A protein surface that mixes nonpolar side chains, charged groups and exposed backbone poses a problem of compensation. A binder gains by covering the nonpolar atoms, but in doing so it strips water from the polar groups beside them, which then need new partners. The surface considered here belonged to a nuclear transport factor 2 family protein from Roseateles, and the binder was a helical minibinder of 89 residues.

Target sequence: MSTERIAFFIALETCVWQALTLGDVKAYKALLAPEFLGVYPSGFASLAENLTPFEQAPGFAPSYVLSEARIMELAPDLVMLSYKAVFQRVADAQAKAMYVSSLWRRQEGGNWVNIFSQDSLANAGTNEK

Starting binder sequence: SRSEAVISLLRQLLSIASERAGDETMAIVLDSAKDSLEVFATKGDDSILRQIVAVFGAVIEELSEESDEDDEDIQRLRTLFAELKEALQ

Here is the predicted structure of the unmutated complex.
Amino acid sequence: MSTERIAFFIALETCVWQALTLGDVKAYKALLAPEFLGVYPSGFASLAENLTPFEQAPGFAPSYVLSEARIMELAPDLVMLSYKAVFQRVADAQAKAMYVSSLWRRQEGGNWVNIFSQDSLANAGTNEK
Amino acid sequence: SRSEAVISLLRQLLSIASERAGDETMAIVLDSAKDSLEVFATKGDDSILRQIVAVFGAVIEELSEESDEDDEDIQRLRTLFAELKEALQ
Repeated sequence: MSTERIAFFIALETCVWQALTLGDVKAYKALLAPEFLGVYPSGFASLAENLTPFEQAPGFAPSYVLSEARIMELAPDLVMLSYKAVFQRVADAQAKAMYVSSLWRRQEGGNWVNIFSQDSLANAGTNEK
Repeated sequence: SRSEAVISLLRQLLSIASERAGDETMAIVLDSAKDSLEVFATKGDDSILRQIVAVFGAVIEELSEESDEDDEDIQRLRTLFAELKEALQ
């Protein structure tokens, strides 16, 4: 497993976090597939469902740190990235942690798009205070 | 200074890679790297620097897989990246 390959998929994922943080709708649309499926504690969301609140409330972005990245090479054009995200919204008193799996697919034009992402809440019993 | 040398190398890498990028996703990654470089140039945060370095390593490998074996831009990128890694030791 190449360190550079993991770094590439973390760079892609970071671009998604940056687009969400900055309210960059154009970048977000370019990084996600039309058939994107998000799986969140709040339920399932399509690309369109993720775009609506994002376009309407461009506020201060949460801080975030991505770490503990690993990938699974499922096919030459299909990679699952899994990592830990620690993030804090401006209004929140505490940072939150979650474990995320994102599925990236390389399209015929060579570009990679995110087709699936699932969040798993981290154990609240960590000593991160 | 060492920080100035590192920033200069990163800007050269960014310039060549941005001209060479062949798809929209690569261009987005490089725009993000550009923004991170400006933050590093302002704040000097080592964690940001390490992330930028890893991104360029990954970008070079991805471009190499899609390029002809005698691609001059890829060879320049590899040379500059080697100089960058040496400067960080």

All structures were computed, and every outcome reflects a predicted interface score, not a measured affinity. Each mutant carried a single replacement and was compared with the baseline, the best design up to that point. The model could not place the starting binder on the target with confidence, so none of its residues had contacts that could be assigned.

The first mutant, G57A, added a methyl group to a glycine in helix 3 of the binder. Its rank was essentially unchanged, and the starting design remained the baseline. Alanine generally suits a helix better than glycine does, but here the position of the binder stayed uncertain.

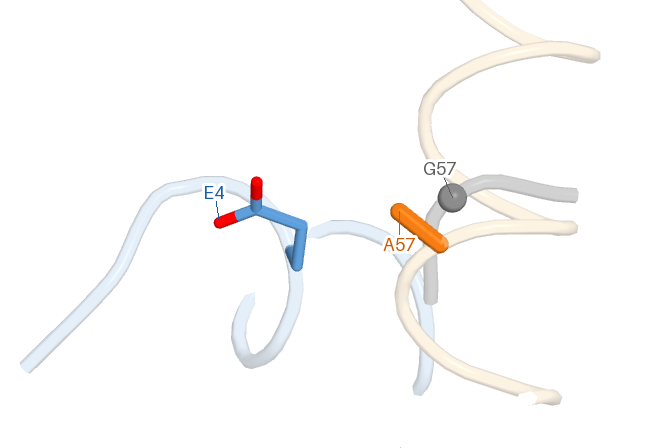
G57A is shown near target E4, with the old side chain in gray, the new one in orange and the target in blue. The close-ups each come from a single predicted structure, whose polar contacts are dashed; a bond that most other predictions lack is treated as absent in the text.

In helix 2, V29P exchanged a branched nonpolar side chain for proline. This mutant ranked lower and was discarded. It had no reliable placement either, although a cost to the fold was plausible, since proline lacks the amide hydrogen needed for hydrogen bonding within a helix.

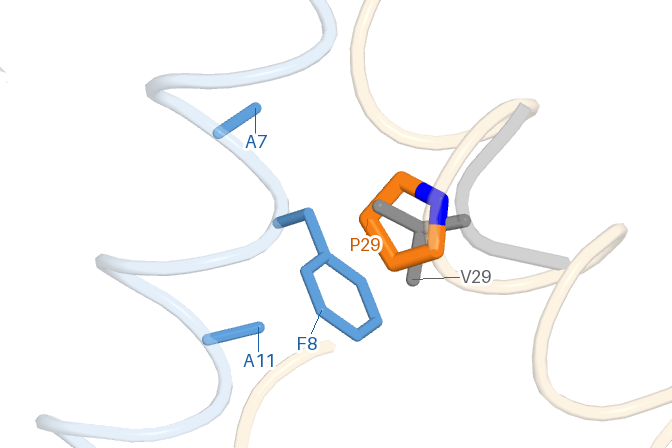
V29P is shown with target A7, F8 and A11, the old binder overlaid on the new pose.

E62D shortened an acidic side chain in helix 3 by one methylene group. The result was inferior by the score. With the complex still undefined, no lost contact could be blamed, though the poorer helix propensity of aspartate may have contributed.

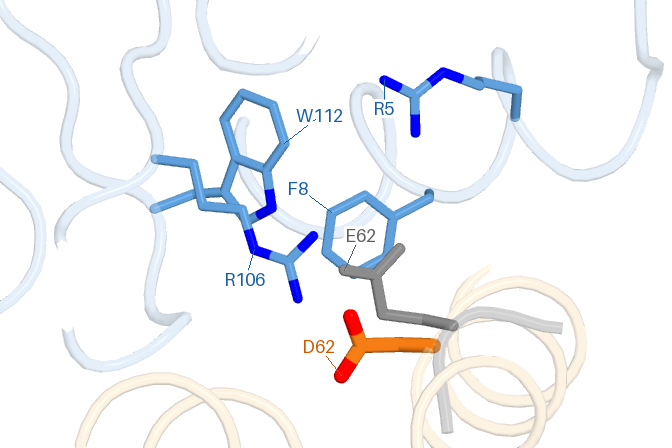
E62D is shown with target R5, F8, R106 and W112.

S32M put a long, flexible, nonpolar side chain in place of a small hydroxyl-bearing one in helix 2. Computed binding went down. The model again settled on no dependable arrangement, which left the decline without a structural explanation.

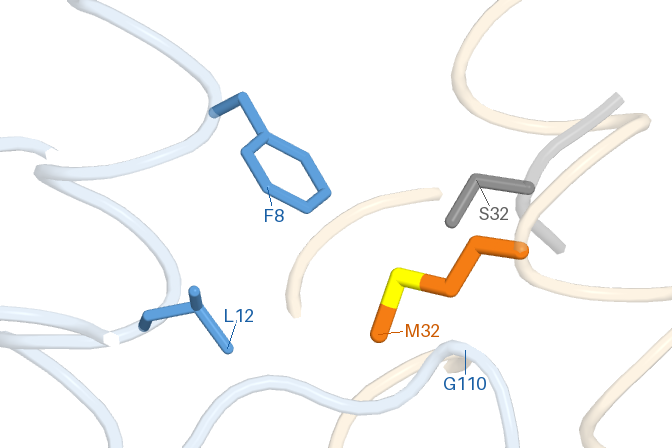
S32M is shown with target F8, L12 and G110, the old binder overlaid on the new pose.

In the loop leading into helix 2, D23L traded a carboxylate for a hydrocarbon of similar branching. By the model, this mutant was less likely to bind. Its contacts could not be assigned, but removing the charge was evidently insufficient when leucine took its place.

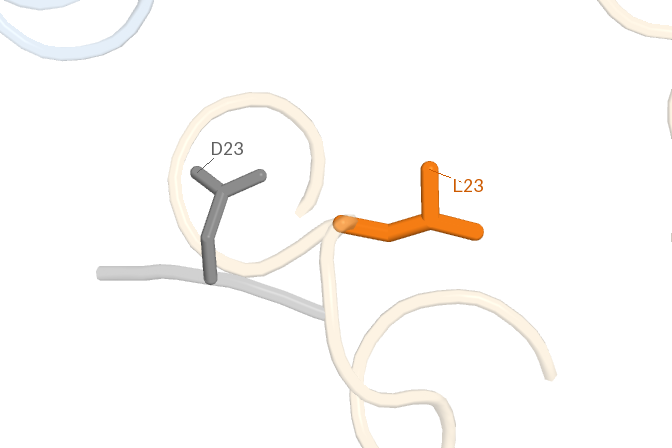
D23L is shown with the old binder overlaid on the new pose and no target residue near enough to draw.

A58K introduced a long, positively charged side chain at an alanine in helix 3. The mutant was predicted to bind more weakly, and the starting design was retained. Its placement was too uncertain to show what the lysine encountered.

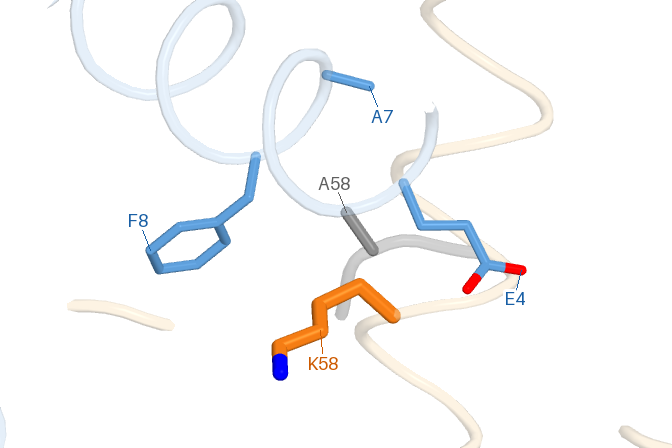
A58K is shown with target E4, A7 and F8.

D23S replaced the loop aspartate with a smaller, neutral residue that could still form hydrogen bonds. This mutant ranked higher and became the baseline. The binder now took up a defined position, with S23 resting against target N111. A compact polar side chain probably suited the approach to this target loop, avoiding both the cost of partly burying a charge and the nonpolar bulk of leucine.

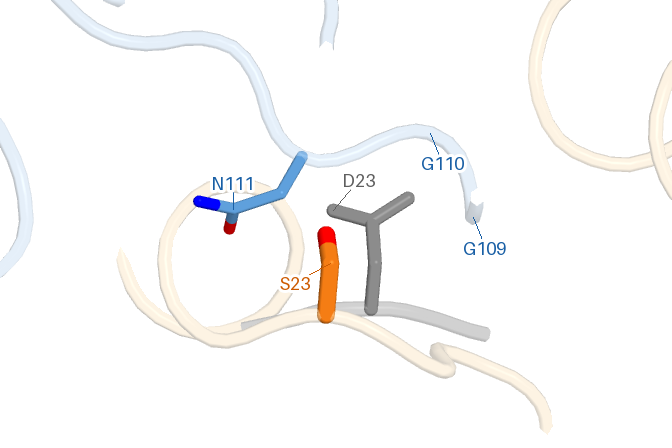
D23S is shown with target G109, G110 and N111.

On that background, F81H substituted a smaller, more polar ring for a helix 4 phenylalanine that only grazed target E4. Computed binding went up, and the replacement was kept alongside D23S. H81 made equally little contact with E4, but the interface changed elsewhere. Binder V55 met target A7, binder E66 and K85 formed salt bridges with target R106 and E4, respectively, and binder S32 lost a hydrogen bond to target Q18. The benefit therefore seemed indirect, perhaps arising from a shift in how the helices sat on the target.

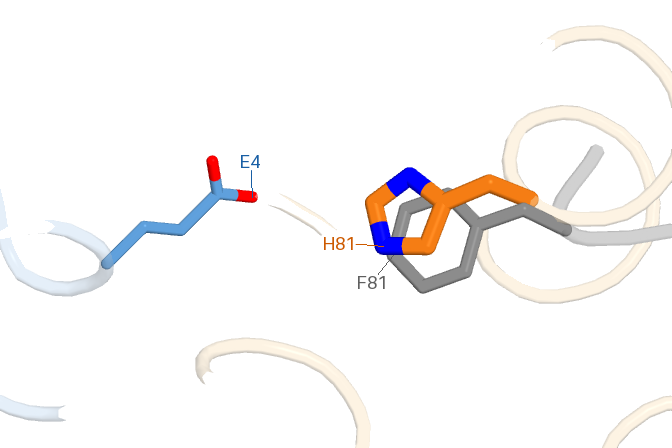
F81H is shown with target E4.

A58K was then made in the new baseline, where A58 lay against target E4 and F8. The mutant ranked far lower, and the model could no longer position it reliably. The alanine methyl group apparently occupied a tight space between binder helix 3 and the target helix, with little room for lysine and poor solvation for its charge beside an aromatic ring.

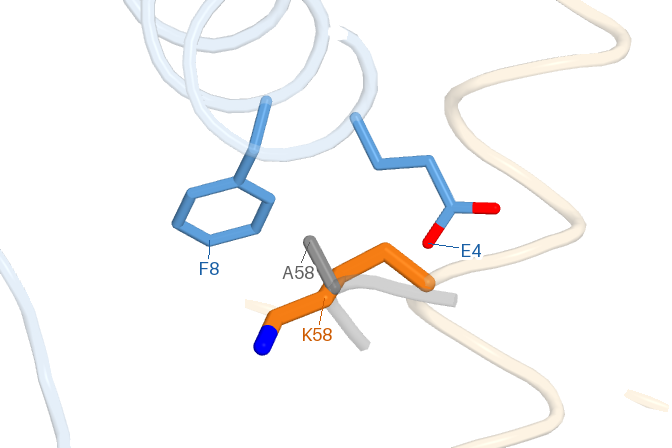
A58K is shown with target E4 and F8.

A58P placed proline at the same point of contact with target E4 and F8. This mutant was predicted to bind much more weakly. P58 still touched both residues, but binder M26 and E62 lost their packing against F8, and E62 also lost its salt bridge to target R5. New contacts with target R106, through packing by binder E62 and a salt bridge from binder E65, did not compensate. Proline probably distorted helix 3 enough to disturb the residues gathered around F8.

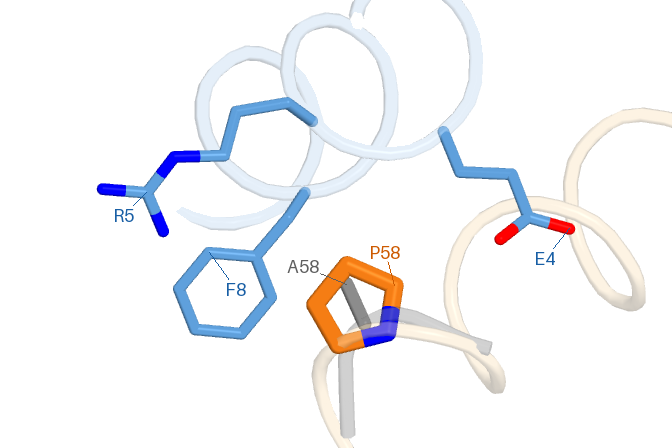
A58P is shown with target E4, R5 and F8.

One turn earlier in helix 3, A54E put an acidic side chain in place of an alanine that touched target E4. Computed binding fell sharply. Binder E54 maintained that contact, but the salt bridge between binder K85 and target E4 disappeared. The likely cause was repulsion between neighboring carboxylates, possibly compounded by competition for the lysine.

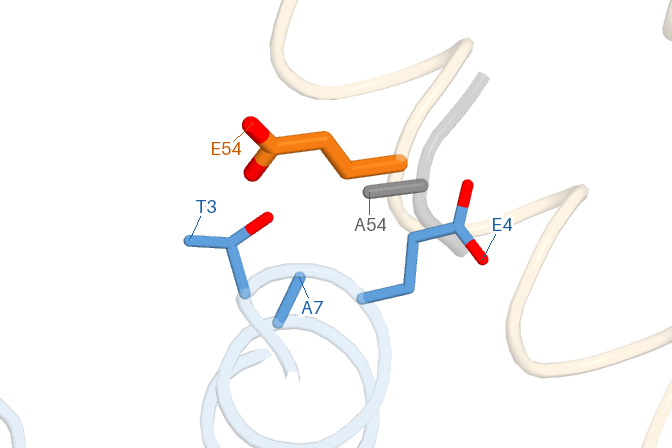
A54E is shown with target T3, E4 and A7.

I28E introduced a charge into helix 2, where the isoleucine had been packed against target C15 and L31. The model judged this mutant much less likely to bind and found no trustworthy placement for it. Those target side chains form a largely nonpolar patch, so glutamate would presumably have sacrificed hydrophobic contact and shed water without gaining a countercharge.

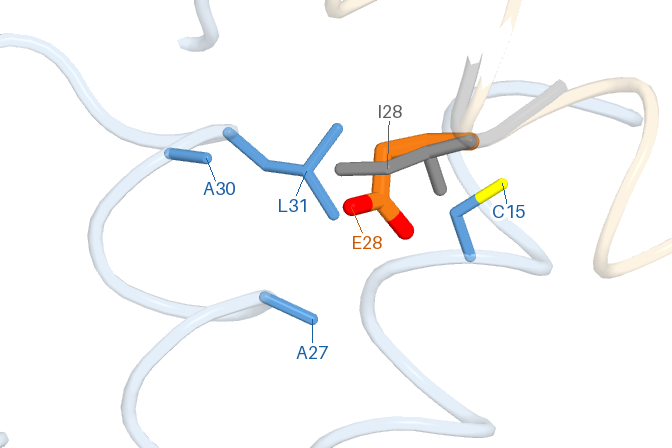
I28E is shown with target C15, A27, A30 and L31.

A54N gave the alanine beside target E4 a neutral amide group. The mutant was superior by the score, and N54 joined S23 and H81 in the baseline. N54 still lay against E4, while binder T25 ceased to pack against target N111, so the contacts did not explain the gain. The contrast with A54E suggested that this position could accommodate a larger polar residue if it was uncharged, although asparagine is also shorter than glutamate.

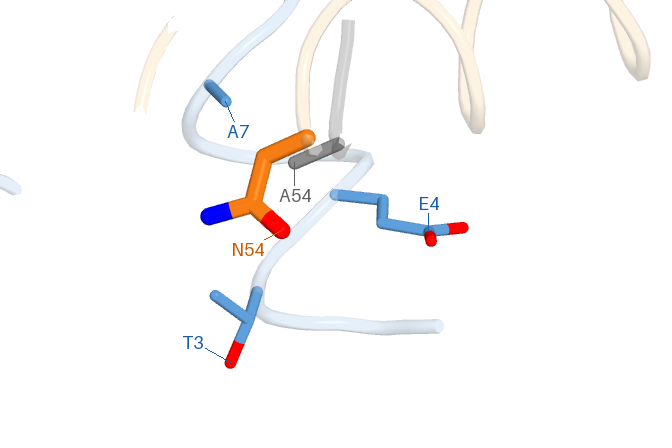
A54N is shown with target T3, E4 and A7.

V59A trimmed two methyl groups from a helix 3 valine in contact with target F8. The mutant ranked far below the baseline, and its position on the target became uncertain. Alanine was probably too short to cover the aromatic ring, and it may also have loosened the packing of the binder itself. Adjacent positions thus appeared to differ in their needs, with alanine suiting 58 but leaving 59 underfilled.

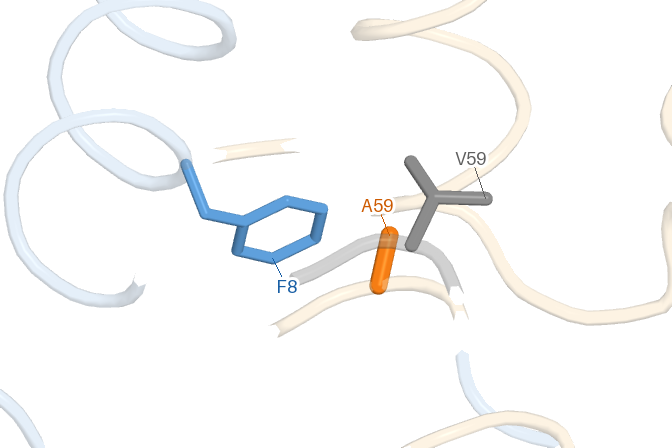
V59A is shown with target F8, the mutant overlaid on the pose of the earlier design.

Near the start of helix 2, T25S removed a methyl group while preserving the hydroxyl. T25 had formed hydrogen bonds to target N111 through both its backbone and its side chain, and had also bonded to the backbone of target W112. The mutant was predicted to bind more tightly and was carried forward. S25 kept all of these bonds and also packed against W112, while binder E66 came into contact with target G109. Losing the methyl group may have let the binder settle closer without disturbing the polar network.

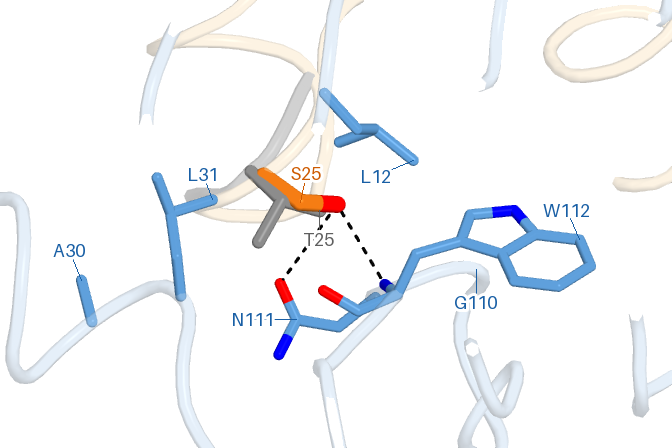
T25S is shown with target L12, A30, L31, G110, N111 and W112.

Further along helix 2, S32L placed a bulky nonpolar residue where serine had only brushed target C15 and Q18. It proved markedly inferior by the score. L32 packed against target A11, T14 and C15, and binder V29 reached A11. However, binder V59 lost contact with target F8, and binder E62 lost both its packing and its hydrogen bond with target W112. Leucine seemed to act as a wedge, gaining local contact at the expense of helix 3, a reading compatible with the earlier result for methionine.

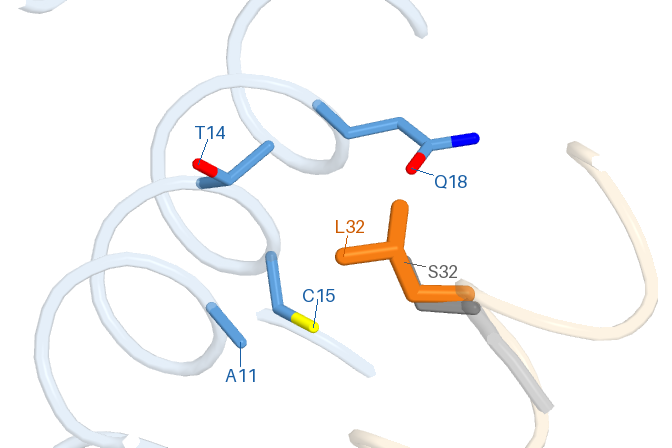
S32L is shown with target A11, T14, C15 and Q18.

S23N enlarged the loop serine, which in this baseline touched target N111 and formed a hydrogen bond to the backbone of target G110. Computed binding declined. N23 preserved both interactions and added a hydrogen bond to the backbone of target G109, so the contacts alone did not account for the result. The extra bond may not have repaid the cost of desolvating and fitting the larger amide.

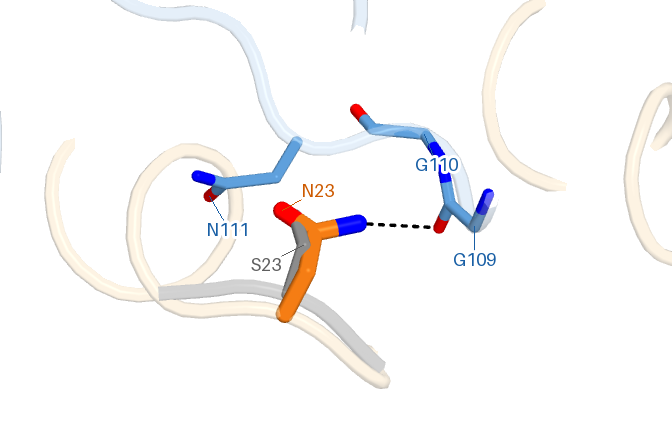
S23N is shown with target G109, G110 and N111.

At the beginning of helix 2, E24P replaced a glutamate that lay against target A30 and bonded through its backbone to target N111. This mutant was less likely to bind, according to the model. P24 packed against N111, but the hydrogen bond and the A30 contact were gone, as was the contact between binder E66 and target G109. Proline is often tolerated in the first turn of a helix, but here the amide hydrogen it removed was probably part of the interface.

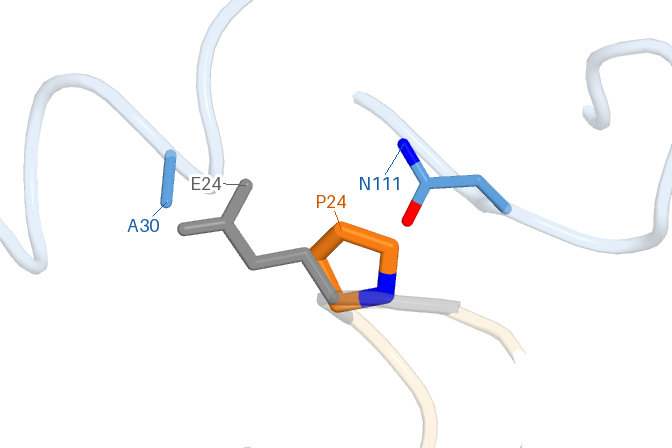
E24P is shown with target A30 and N111.

S23D restored the original aspartate in place of the serine that contacted target G110 and N111. The mutant ranked much lower. D23 touched G110 without forming the hydrogen bond, and a hydrogen bond from binder S25 to N111 gave way to simple packing. Binder E24 and M26 also lost contact with target A30 and F8, respectively, although binder V29 gained one with target A11. A carboxylate cannot donate a hydrogen bond as a hydroxyl can, and repulsion from backbone carbonyls may have displaced this end of helix 2. The reversion showed that S23 still mattered after the other replacements had been added.

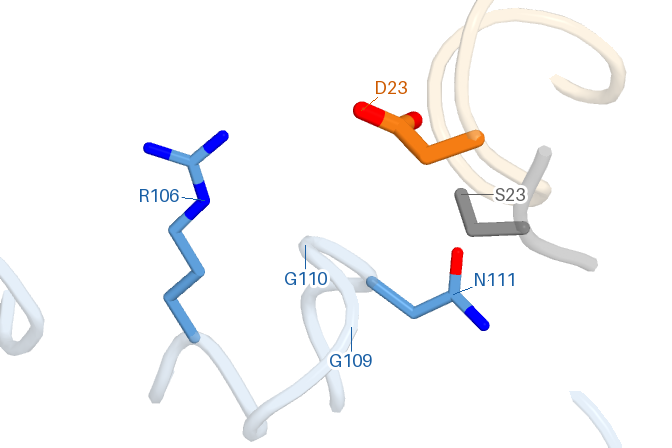
S23D is shown with target R106, G109, G110 and N111.

The best design overall combined D23S, T25S, A54N and F81H. It ranked far above the starting binder, and its interface was predicted with confidence.

Final binder sequence: SRSEAVISLLRQLLSIASERAGSESMAIVLDSAKDSLEVFATKGDDSILRQIVNVFGAVIEELSEESDEDDEDIQRLRTLHAELKEALQ

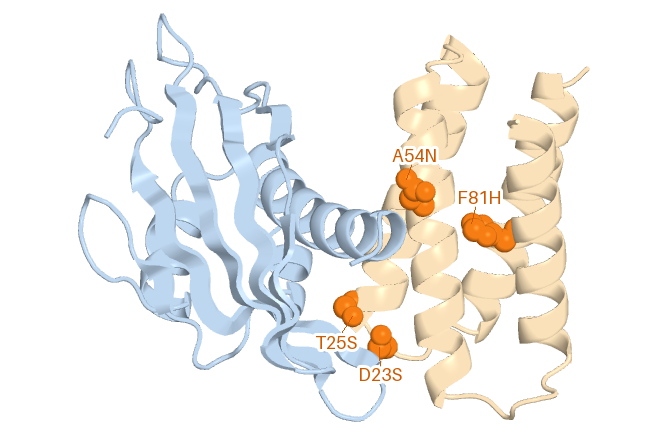
The whole final complex is shown with the target in pale blue, the binder in pale orange and the side chains that differ from the start as orange spheres.

Taken together, the predictions favored a closely fitted nonpolar center. Binder M26, A58 and V59 gathered around target F8, while binder I28 covered target C15 and L31, V29 met target L12, and V55 met target A7. The mutants supported a small, helix-forming residue at 58, the greater bulk of valine at 59 and a hydrophobic side chain at 28. Charge at 28 or 58, proline within the contacting helices and a large residue at 32 were all disfavored.

At the target segment from G109 to W112, the model preferred small, neutral hydrogen bond donors. Serine was the best residue tried at both binder positions 23 and 25, and position 24 appeared to need its backbone amide hydrogen. Aspartate, leucine and asparagine all fared less well at 23, even though asparagine made an additional hydrogen bond.

Around the charged edge of the site, the favored design offered complementary charges. Binder E62 paired with target R5 and R106 while also contacting F8 and W112, binder E66 paired with R106, and binder K85 paired with target E4, although 66 and 85 were never varied. Near E4, the predictions favored a neutral amide at binder position 54, where glutamate was strongly penalized, and histidine over phenylalanine at 81, probably for indirect reasons. Across the site, they favored side chains that fitted their own surroundings while leaving the packing around target F8 and the hydrogen bonds to the target loop intact.